The starting design is a 65-residue minibinder that lays its first strand alongside a strand of the target, a UDP-glycosyltransferases domain-containing protein from fabids, and rests its helix against a neighbouring target helix. All structures and outcomes here are predictions from models, and none has been checked by experiment.

Target sequence: MEKETKAPHCLILPYPAQGHVNPMIQFSKRLIEKGVKVTLITVTSLWKSLSTKNLTSIEVESISDGYDEGGLSAAKSLEDYKETFWRVGTQTLIELLQKLSKSENPPNCIIFDAFLPWVLDVGKSGGLVSEDMAIKDNRTINTIYVIRQKTQR

Starting design: NDDDDFDVIKLTASYEPDPSGKRVKLTVKVVLGDDVSEYERTVSPDGIMQDMLDLLADVVLIILQ

Folding the sequences together gives this model.
């Protein structure tokens, strides 16, 4: 077997806030127009809000931020929210990836928000993640990360 | 499974008007380890965000090949 010629399948994981989710939905639509299969990963607490948007062309899966009933509002602080999301999000993302790895078109790629640096740790030992060189300036379109399955060589 | 099975690639998108003020240069910088590439596109100031999303999508397609 030389090489499989399947359409690529990207997972898109925005930080679950309006200013991050909406641009990622637009980006997903552009990828779909170019022949990429896209699955948007949301969090349980945001899922009902997303059901009021036009997402009929985008597959959706969910993970947990640890605050399924109230989201960020249920957390004692932003710091507590981020720490809990890191722990619970890591576990539930691993579970989702295991589920998707058994599907007919497993994902090749995770594109995720720089506000979620812990995604780099999923399935990896880390190390390179500790130096967040991501842009914290006021640029309109920020940094995203792509984790791609290695090609040969 | 294995860390050696995946690449981690950082994409940074930016834009700036050109000196004439009639056009805007969009840039996507791609970093994979020590390798740095840039992809540029000069566009009309109308619809910069849509043009940037399109450039980002094209760059992702290149990365996935």
């Amino acid at each position: 077997m030389e090489k499989e010629t399947k359409a690529p399948h990207c997972l898109i994981l925005p930080y679950p806030a309006q200013g991050h989710v909406n641009p990622m939905i637009q980006f997903s639509k552009r990828l779909i127009e170019k022949g990429v299969k896209v699955t948007l990963i949301t969090v349980t607490s945001l899922w009902k809000s997303l059901s009021t948007k036009n997402l009929t062309s985008i597959e959706v899966e969910s993970i947990s931020d640890g605050y399924d009933e109230g989201g960020l509002s249920a957390a004692k602080s932003l710091e507590d929210y981020k720490e809990t999301f890191w722990r619970v999000g890591t576990q539930t993302l691993i579970e989702l990836l295991q589920k998707l790895s058994k599907s007919e078109n497993p994902p090749n790629c995770i594109i995720f928000d720089a506000f979620l640096p812990w995604v780099l740790d999923v399935g990896k030992s880390g190390g390179l993640v500790s130096e967040d060189m991501a842009i914290k300036d006021n640029r309109t379109i920020n940094t995203i990360y792509v984790i791609r399955q290695k090609t040969q060589r | 499974n294995d860390d050696d099975d995946f690449d981690v690639i950082k994409l940074t998108a930016s834009y700036e008007p050109d000196p004439s003020g009639k056009r805007v240069k969009l840039t996507v910088k791609v970093v994979l380890g020590d390798d740095v590439s840039e992809y540029e596109r000069t566009v009309s100031p109308d619809g910069i965000m849509q043009d940037m999303l399109d450039l980002l999508a094209d760059v992702v397609l290149i990365i996935l090949q």

Binder residues D7, I9 and L11 pair through their backbones with target R148, V146 and I144. On the binder helix, L53, L56, A57, V60, L61 and L64 cover a largely hydrophobic surface that includes target F27, L31, V36 and C109, while D54 and D58 form salt bridges with target K34. Each design below alters the template, meaning the best design up to that point, and is compared with it. Changes always refer to binder residues.

Design 1 makes F6->A + D7->Y + M52->E + I63->A and gives a large predicted loss. No reliable bound arrangement emerges, so only the old contacts can be read. In the template's first strand, F6 lies against target I147 and Q149, and D7 forms a salt bridge with target R148. In the helix, M52 touches target I141 and I63 hydrogen-bonds to the backbone region of its contact with target R148. The changes remove nonpolar bulk, give up a charge pair and put an acid beside an isoleucine. Any of these could contribute, and none is carried forward.

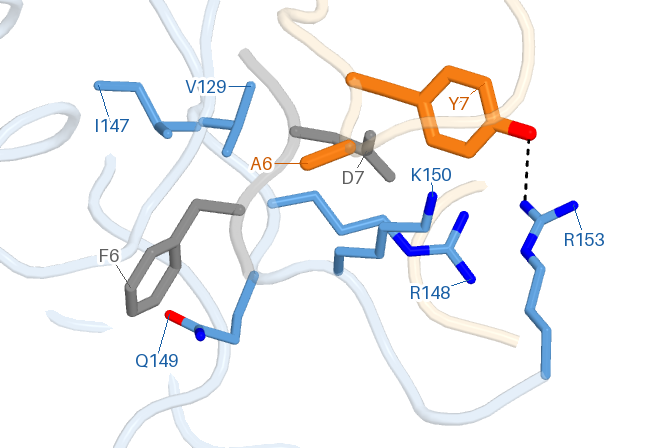
F6->A and D7->Y near target I147, R148, Q149 and K150, with old side chains in gray, new ones in orange and target residues in blue. Each close-up shows one of several predicted models, with close polar atoms joined by dashes; the discussion ignores those that don't recur across predictions.

With D54->E + L61->F, both in the helix, design 2 shows no appreciable change in predicted binding. The longer E54 reaches target R30 as well as K34, but also comes close to the like charge of target E33. F61 meets target K34 and V36, as the leucine does here. Binder A57 and V60 lose touch with target L31 and I111, while new contacts form elsewhere, so gains and losses may cancel. The starting design remains the template.

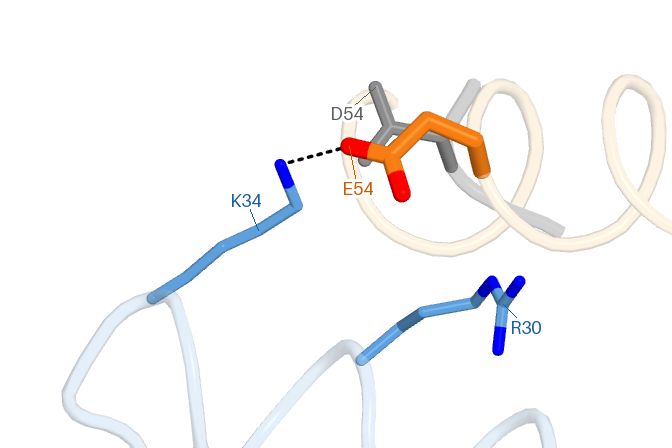
D54->E beside target R30 and K34.

Design 3, D5->Q + S14->T, is predicted to bind more tightly. Position 5, in the N-terminal loop, keeps its backbone hydrogen bond to target K150. Farther along the first strand, S14 has no steady partner, whereas T14 lies against target R139 and T140. Threonine adds a methyl group and is well suited to strands, which could explain the gain, although neither change is tested alone. This design becomes the template.

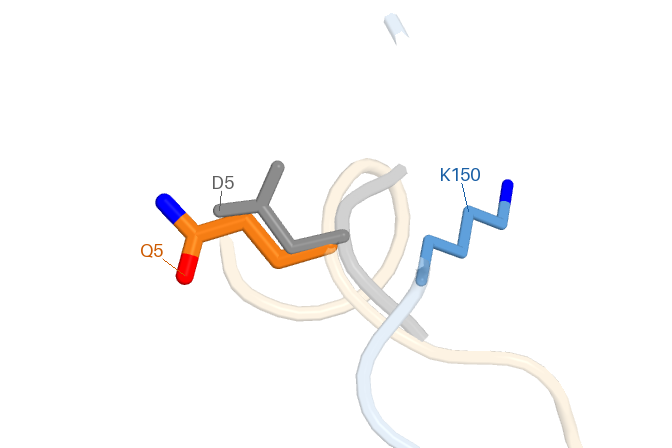
D5->Q next to target K150.

Q5->E + L53->P leaves predicted binding about level in design 4. The backbone bond from position 5 to target K150 survives another side chain. In the helix, L53 touches target Q26, and P53 touches both Q26 and F27. Proline tends to disturb helices, which may be why nearby binder Q50 and D54 lose their polar links to target R30. The template stays as it is.

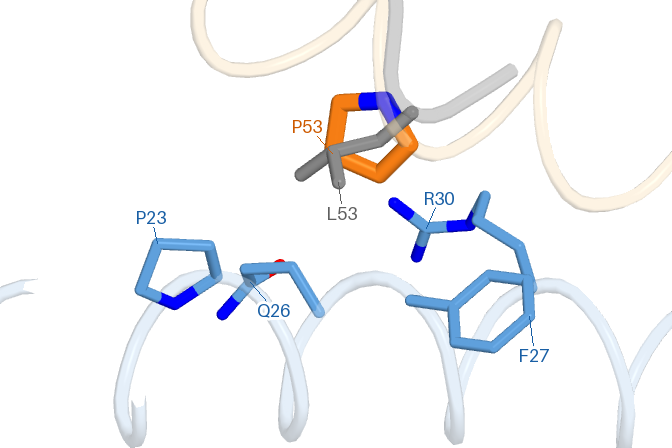
L53->P among target P23, Q26, F27 and R30.

Design 5 combines D7->Y + A13->T + L53->V + L64->E and is predicted to bind far more weakly. The complex is too uncertain to show new contacts. D7 again gives up the charge that pairs with target R148. A13, which bonds through its backbone to target I141 and N142, becomes bulkier, and L53 becomes shorter beside target Q26. L64, at the end of the helix, normally sits against target P8, C109 and R148, and a glutamate may be poorly suited to the nonpolar part of that patch. The causes cannot be separated, and the set is dropped.

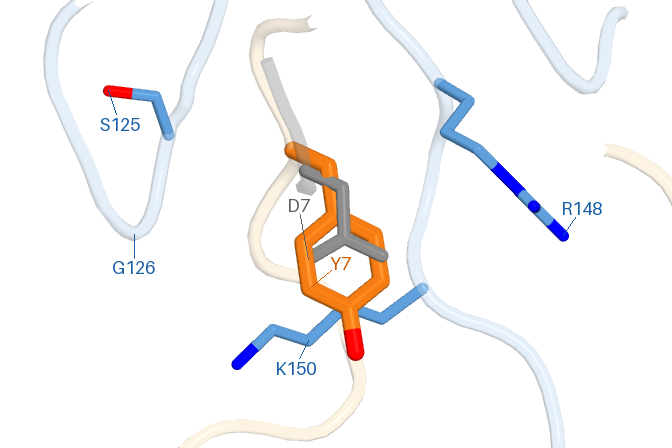
D7->Y near target S125, G126, R148 and K150.

For design 6, the single change D4->S makes little predicted difference. D4, in the N-terminal loop, only grazes target K150, while S4 makes a backbone hydrogen bond to it. Binder V60 meanwhile loses contact with target F27. The acid at position 4 appears dispensable, but the serine is not adopted.

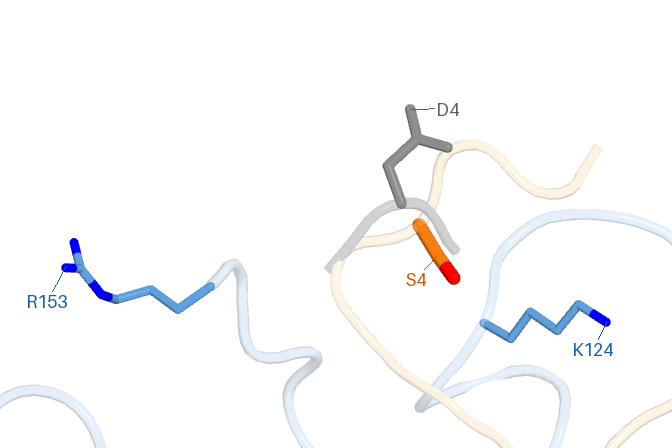
D4->S with target K124 and R153.

Design 7 carries D3->K + A57->L, and the result is a predicted loss. D3 in the loop is at the edge of contact with target K124, and K3 finds no steady partner. In the helix, A57 fits against target F27, R30 and K34. Leucine adds target L31, but binder V60 loses L31 and I111, and binder D58 loses its salt bridge to K34. The larger side chain may wedge the helices apart, though a lysine placed near target K124 could also be at fault. Neither change is kept.

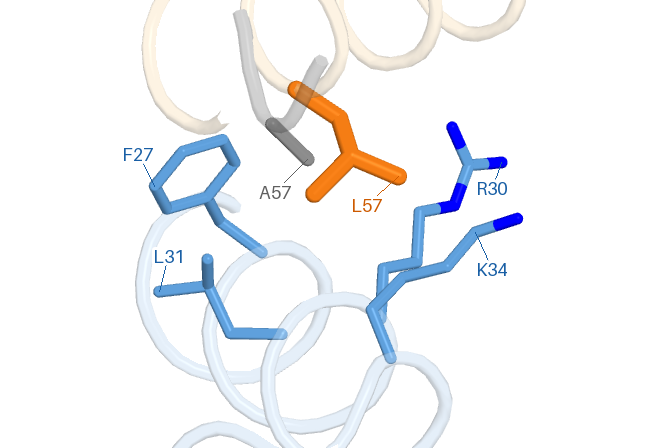
A57->L facing target F27, R30, L31 and K34.

E16->K, in design 8, is predicted to bind about as well as the template. E16, at the far end of the first strand, forms a salt bridge with target R139. The lysine gives this up and only brushes target D137 and N138. That a charge reversal has so little effect suggests that this peripheral bridge contributes little. E16 stays.

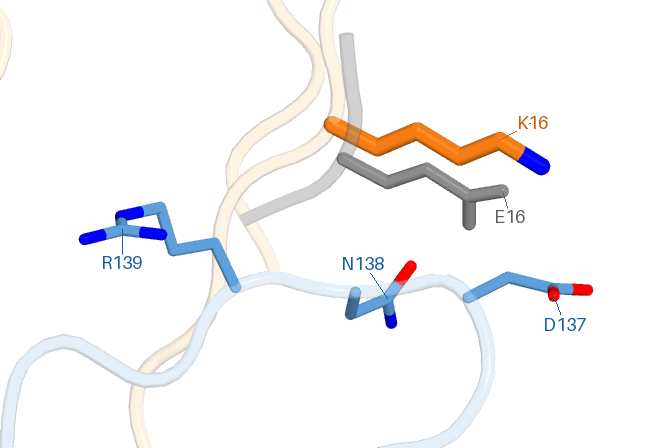
E16->K near target D137, N138 and R139.

Design 9 makes L11->Y and is predicted to bind more weakly. Both residues keep the strand pairing with target I144 and touch its side chain, and tyrosine also reaches target V146. On the helix, however, binder V60 loses target F27 and L31, and binder D54 loses its bridge to target R30. The ring is probably too bulky for this spot and shifts the helix, so an extra local contact comes at a cost elsewhere. The template keeps its leucine.

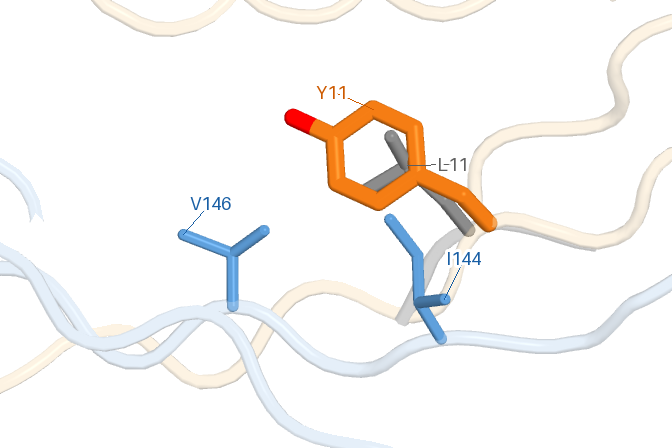
L11->Y against target I144 and V146.

Design 10, with D4->E + D7->G + I9->L + A57->L, suffers a large predicted loss. The model cannot place the binder with any certainty. Position 4 has only a marginal contact with target K150 to lose. Glycine at 7 removes the salt bridge to target R148 and makes the paired strand more flexible, while leucine at 9, opposite target V146, favors a strand less than isoleucine does. L57 may again crowd target F27 and its neighbours. The set is discarded. As in designs 1 and 5, replacing D7 accompanies a large loss, but always alongside other changes.

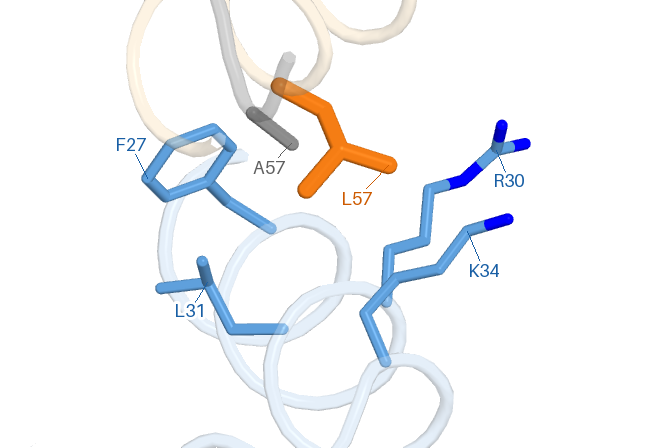
A57->L with target F27, R30, L31 and K34 around it.

In design 11, D2->L brings neither a predicted gain nor a loss. D2, near the tip of the N-terminal loop, has no lasting contact, and L2 merely skims target G123. Binder A57 and V60 lose contact with target F27, without evident cost. The leucine seems to find no pocket to fill and is not retained.

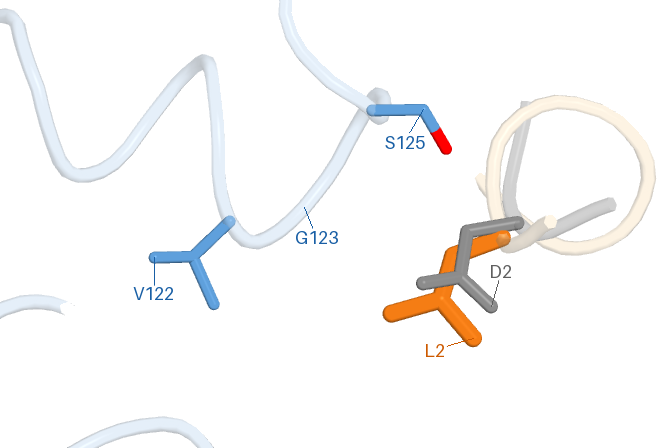
D2->L near target V122, G123 and S125.

Design 12 makes L61->F on its own and yields a predicted gain. In the current template, L61 touches only target K34, whereas the phenylalanine spans K34 and V36. A broad ring can plausibly cover both the lysine's aliphatic stem and the valine. Binder L53 and L56 also pick up target R30 and I144, while A57 and V60 let go of target K34 and I111. The same change brings no benefit in design 2, where it comes with D54->E on an earlier template, so its value appears to depend on context. Design 12 is the new template.

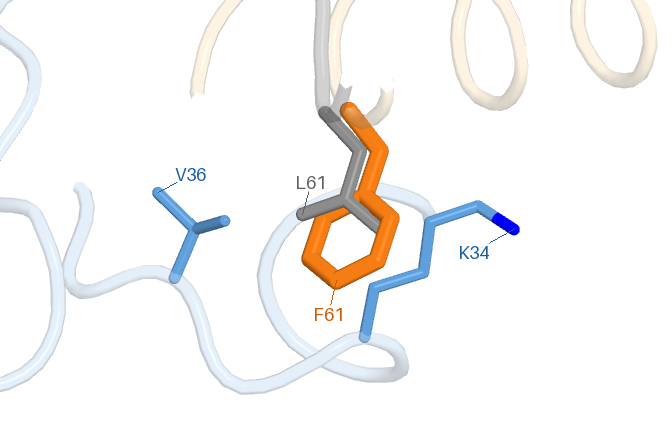
L61->F beside target K34 and V36.

T42->I has essentially no predicted effect in design 13. The position is on the binder's third strand, and neither side chain makes steady contact with the target. The template is unchanged.

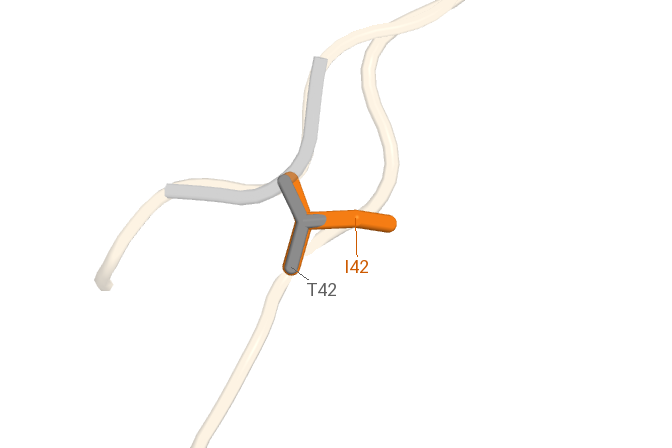
T42->I, with no target residue close enough to be drawn.

Design 14 applies D4->E + I9->V + Q50->E + D58->E, and predicted binding stays much the same. Positions 4 and 9 keep their backbone bonds to target K150 and V146, and valine, branched like isoleucine, suits the strand. In the helix, E50 turns a hydrogen bond with target R30 into a salt bridge, while E58 lets the bridge to target K34 fade to a faint contact. These shifts may offset one another, or each may be small. None is taken up.

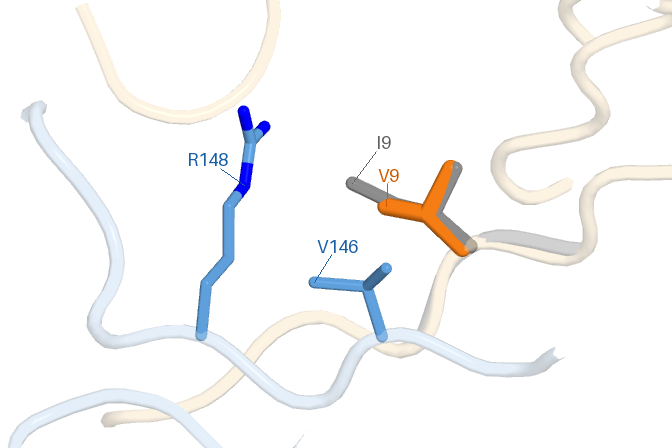
I9->V alongside target V146 and R148.

Design 15 brings together Q5->P + A13->S + D58->E + L64->V and is predicted to bind more tightly. P5 preserves the backbone bond to target K150 and may stiffen the loop leading into the strand. S13 keeps the backbone pairing with target I141 and N142, and its hydroxyl allows a further hydrogen bond to N142. E58 again gives up the salt bridge to target K34. The smaller V64 loses target V36 but stays against P8, C10 and C109, keeping that patch under a nonpolar side chain. No single change can be credited, and all pass into the template.

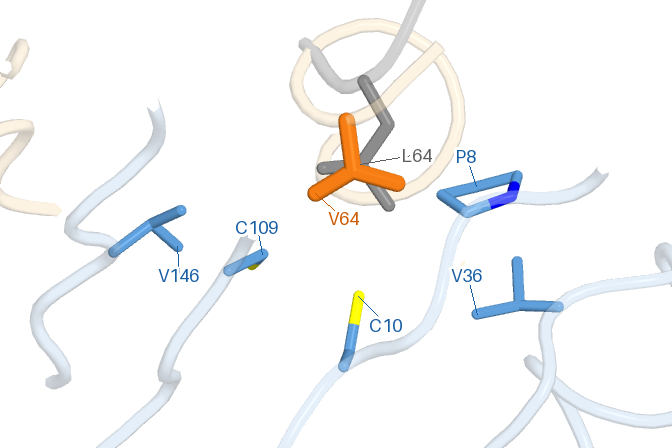
L64->V among target P8, C10, V36, C109 and V146.

With D4->K, design 16 is predicted to bind no differently overall. In this template, D4 forms a salt bridge with target K124. Lysine loses that bridge but keeps the backbone bond to target K150. Together with the serine and glutamate results, this suggests that the side chain at position 4 matters little. D4 remains.

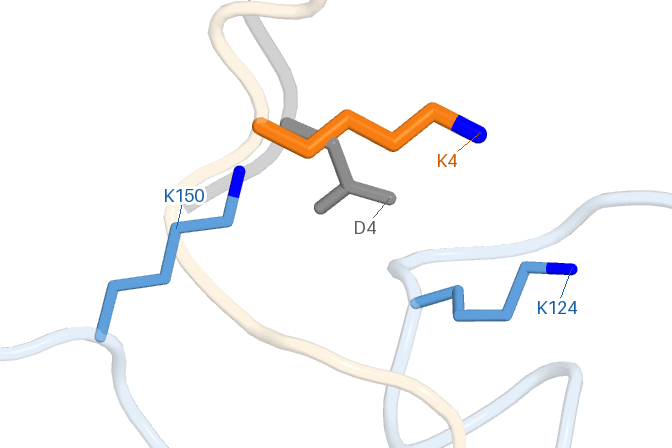
D4->K near target K124 and K150.

Design 17 makes F61->L, which produces a predicted loss. The leucine holds on to target K34 but no longer reaches V36. Binder A57 regains target K34, and binder L11 loses target V146. This mirrors design 12 and supports the inference that the ring's greater reach is useful here, so F61 stays.

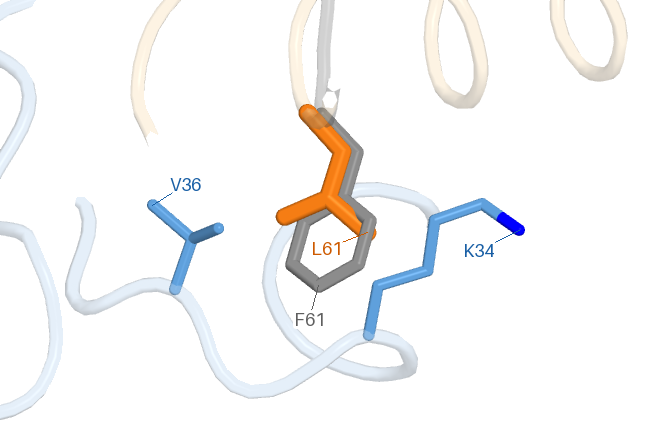
F61->L next to target K34 and V36.

The best design overall is design 15, which differs from the start by D5->P + A13->S + S14->T + D58->E + L61->F + L64->V. It represents a large predicted gain over the starting design, and its interface is modelled with confidence.

Final design: NDDDPFDVIKLTSTYEPDPSGKRVKLTVKVVLGDDVSEYERTVSPDGIMQDMLDLLAEVVFIIVQ

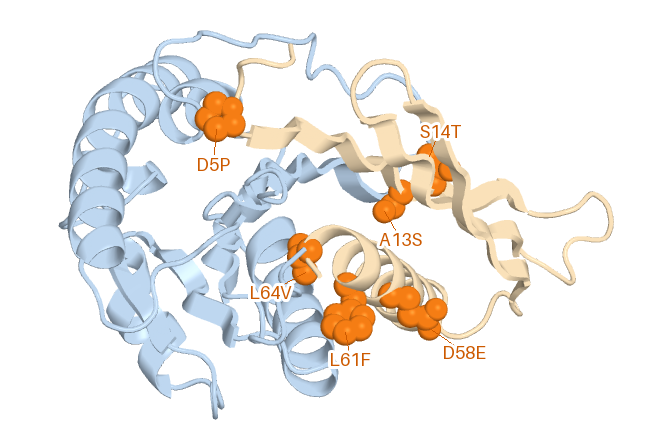
The whole final complex, with the target in pale blue, the binder in pale orange and side chains that differ from the start as orange spheres.

For this target, the predictions favor a binder strand that pairs along target R139 to K150, backed by a helix covering target F27, L31 and V36. On the strand, they favor leucine over tyrosine at 11 and isoleucine or valine at 9. Small polar residues, serine at 13 and threonine at 14, belong to designs with predicted gains, though only in combination with other changes. Aspartate at 7, facing target R148, is prudent to keep along with F6, although neither is tested alone.

On the helix, the clearest preference is for phenylalanine at 61, over target K34 and V36. The favored designs also keep nonpolar residues at 52, 56 and 60, a small one at 57, and valine or leucine at 64. Binder Q50 and D54 supply polar partners for target R30. Positions 2, 4, 16 and 42 tolerate the changes tried, and individual salt bridges at the rim seem to count for little. The predictions argue against extra bulk at 11 and, less directly, against bulk at 57, replacing D7, or putting a charge at 52 or 64.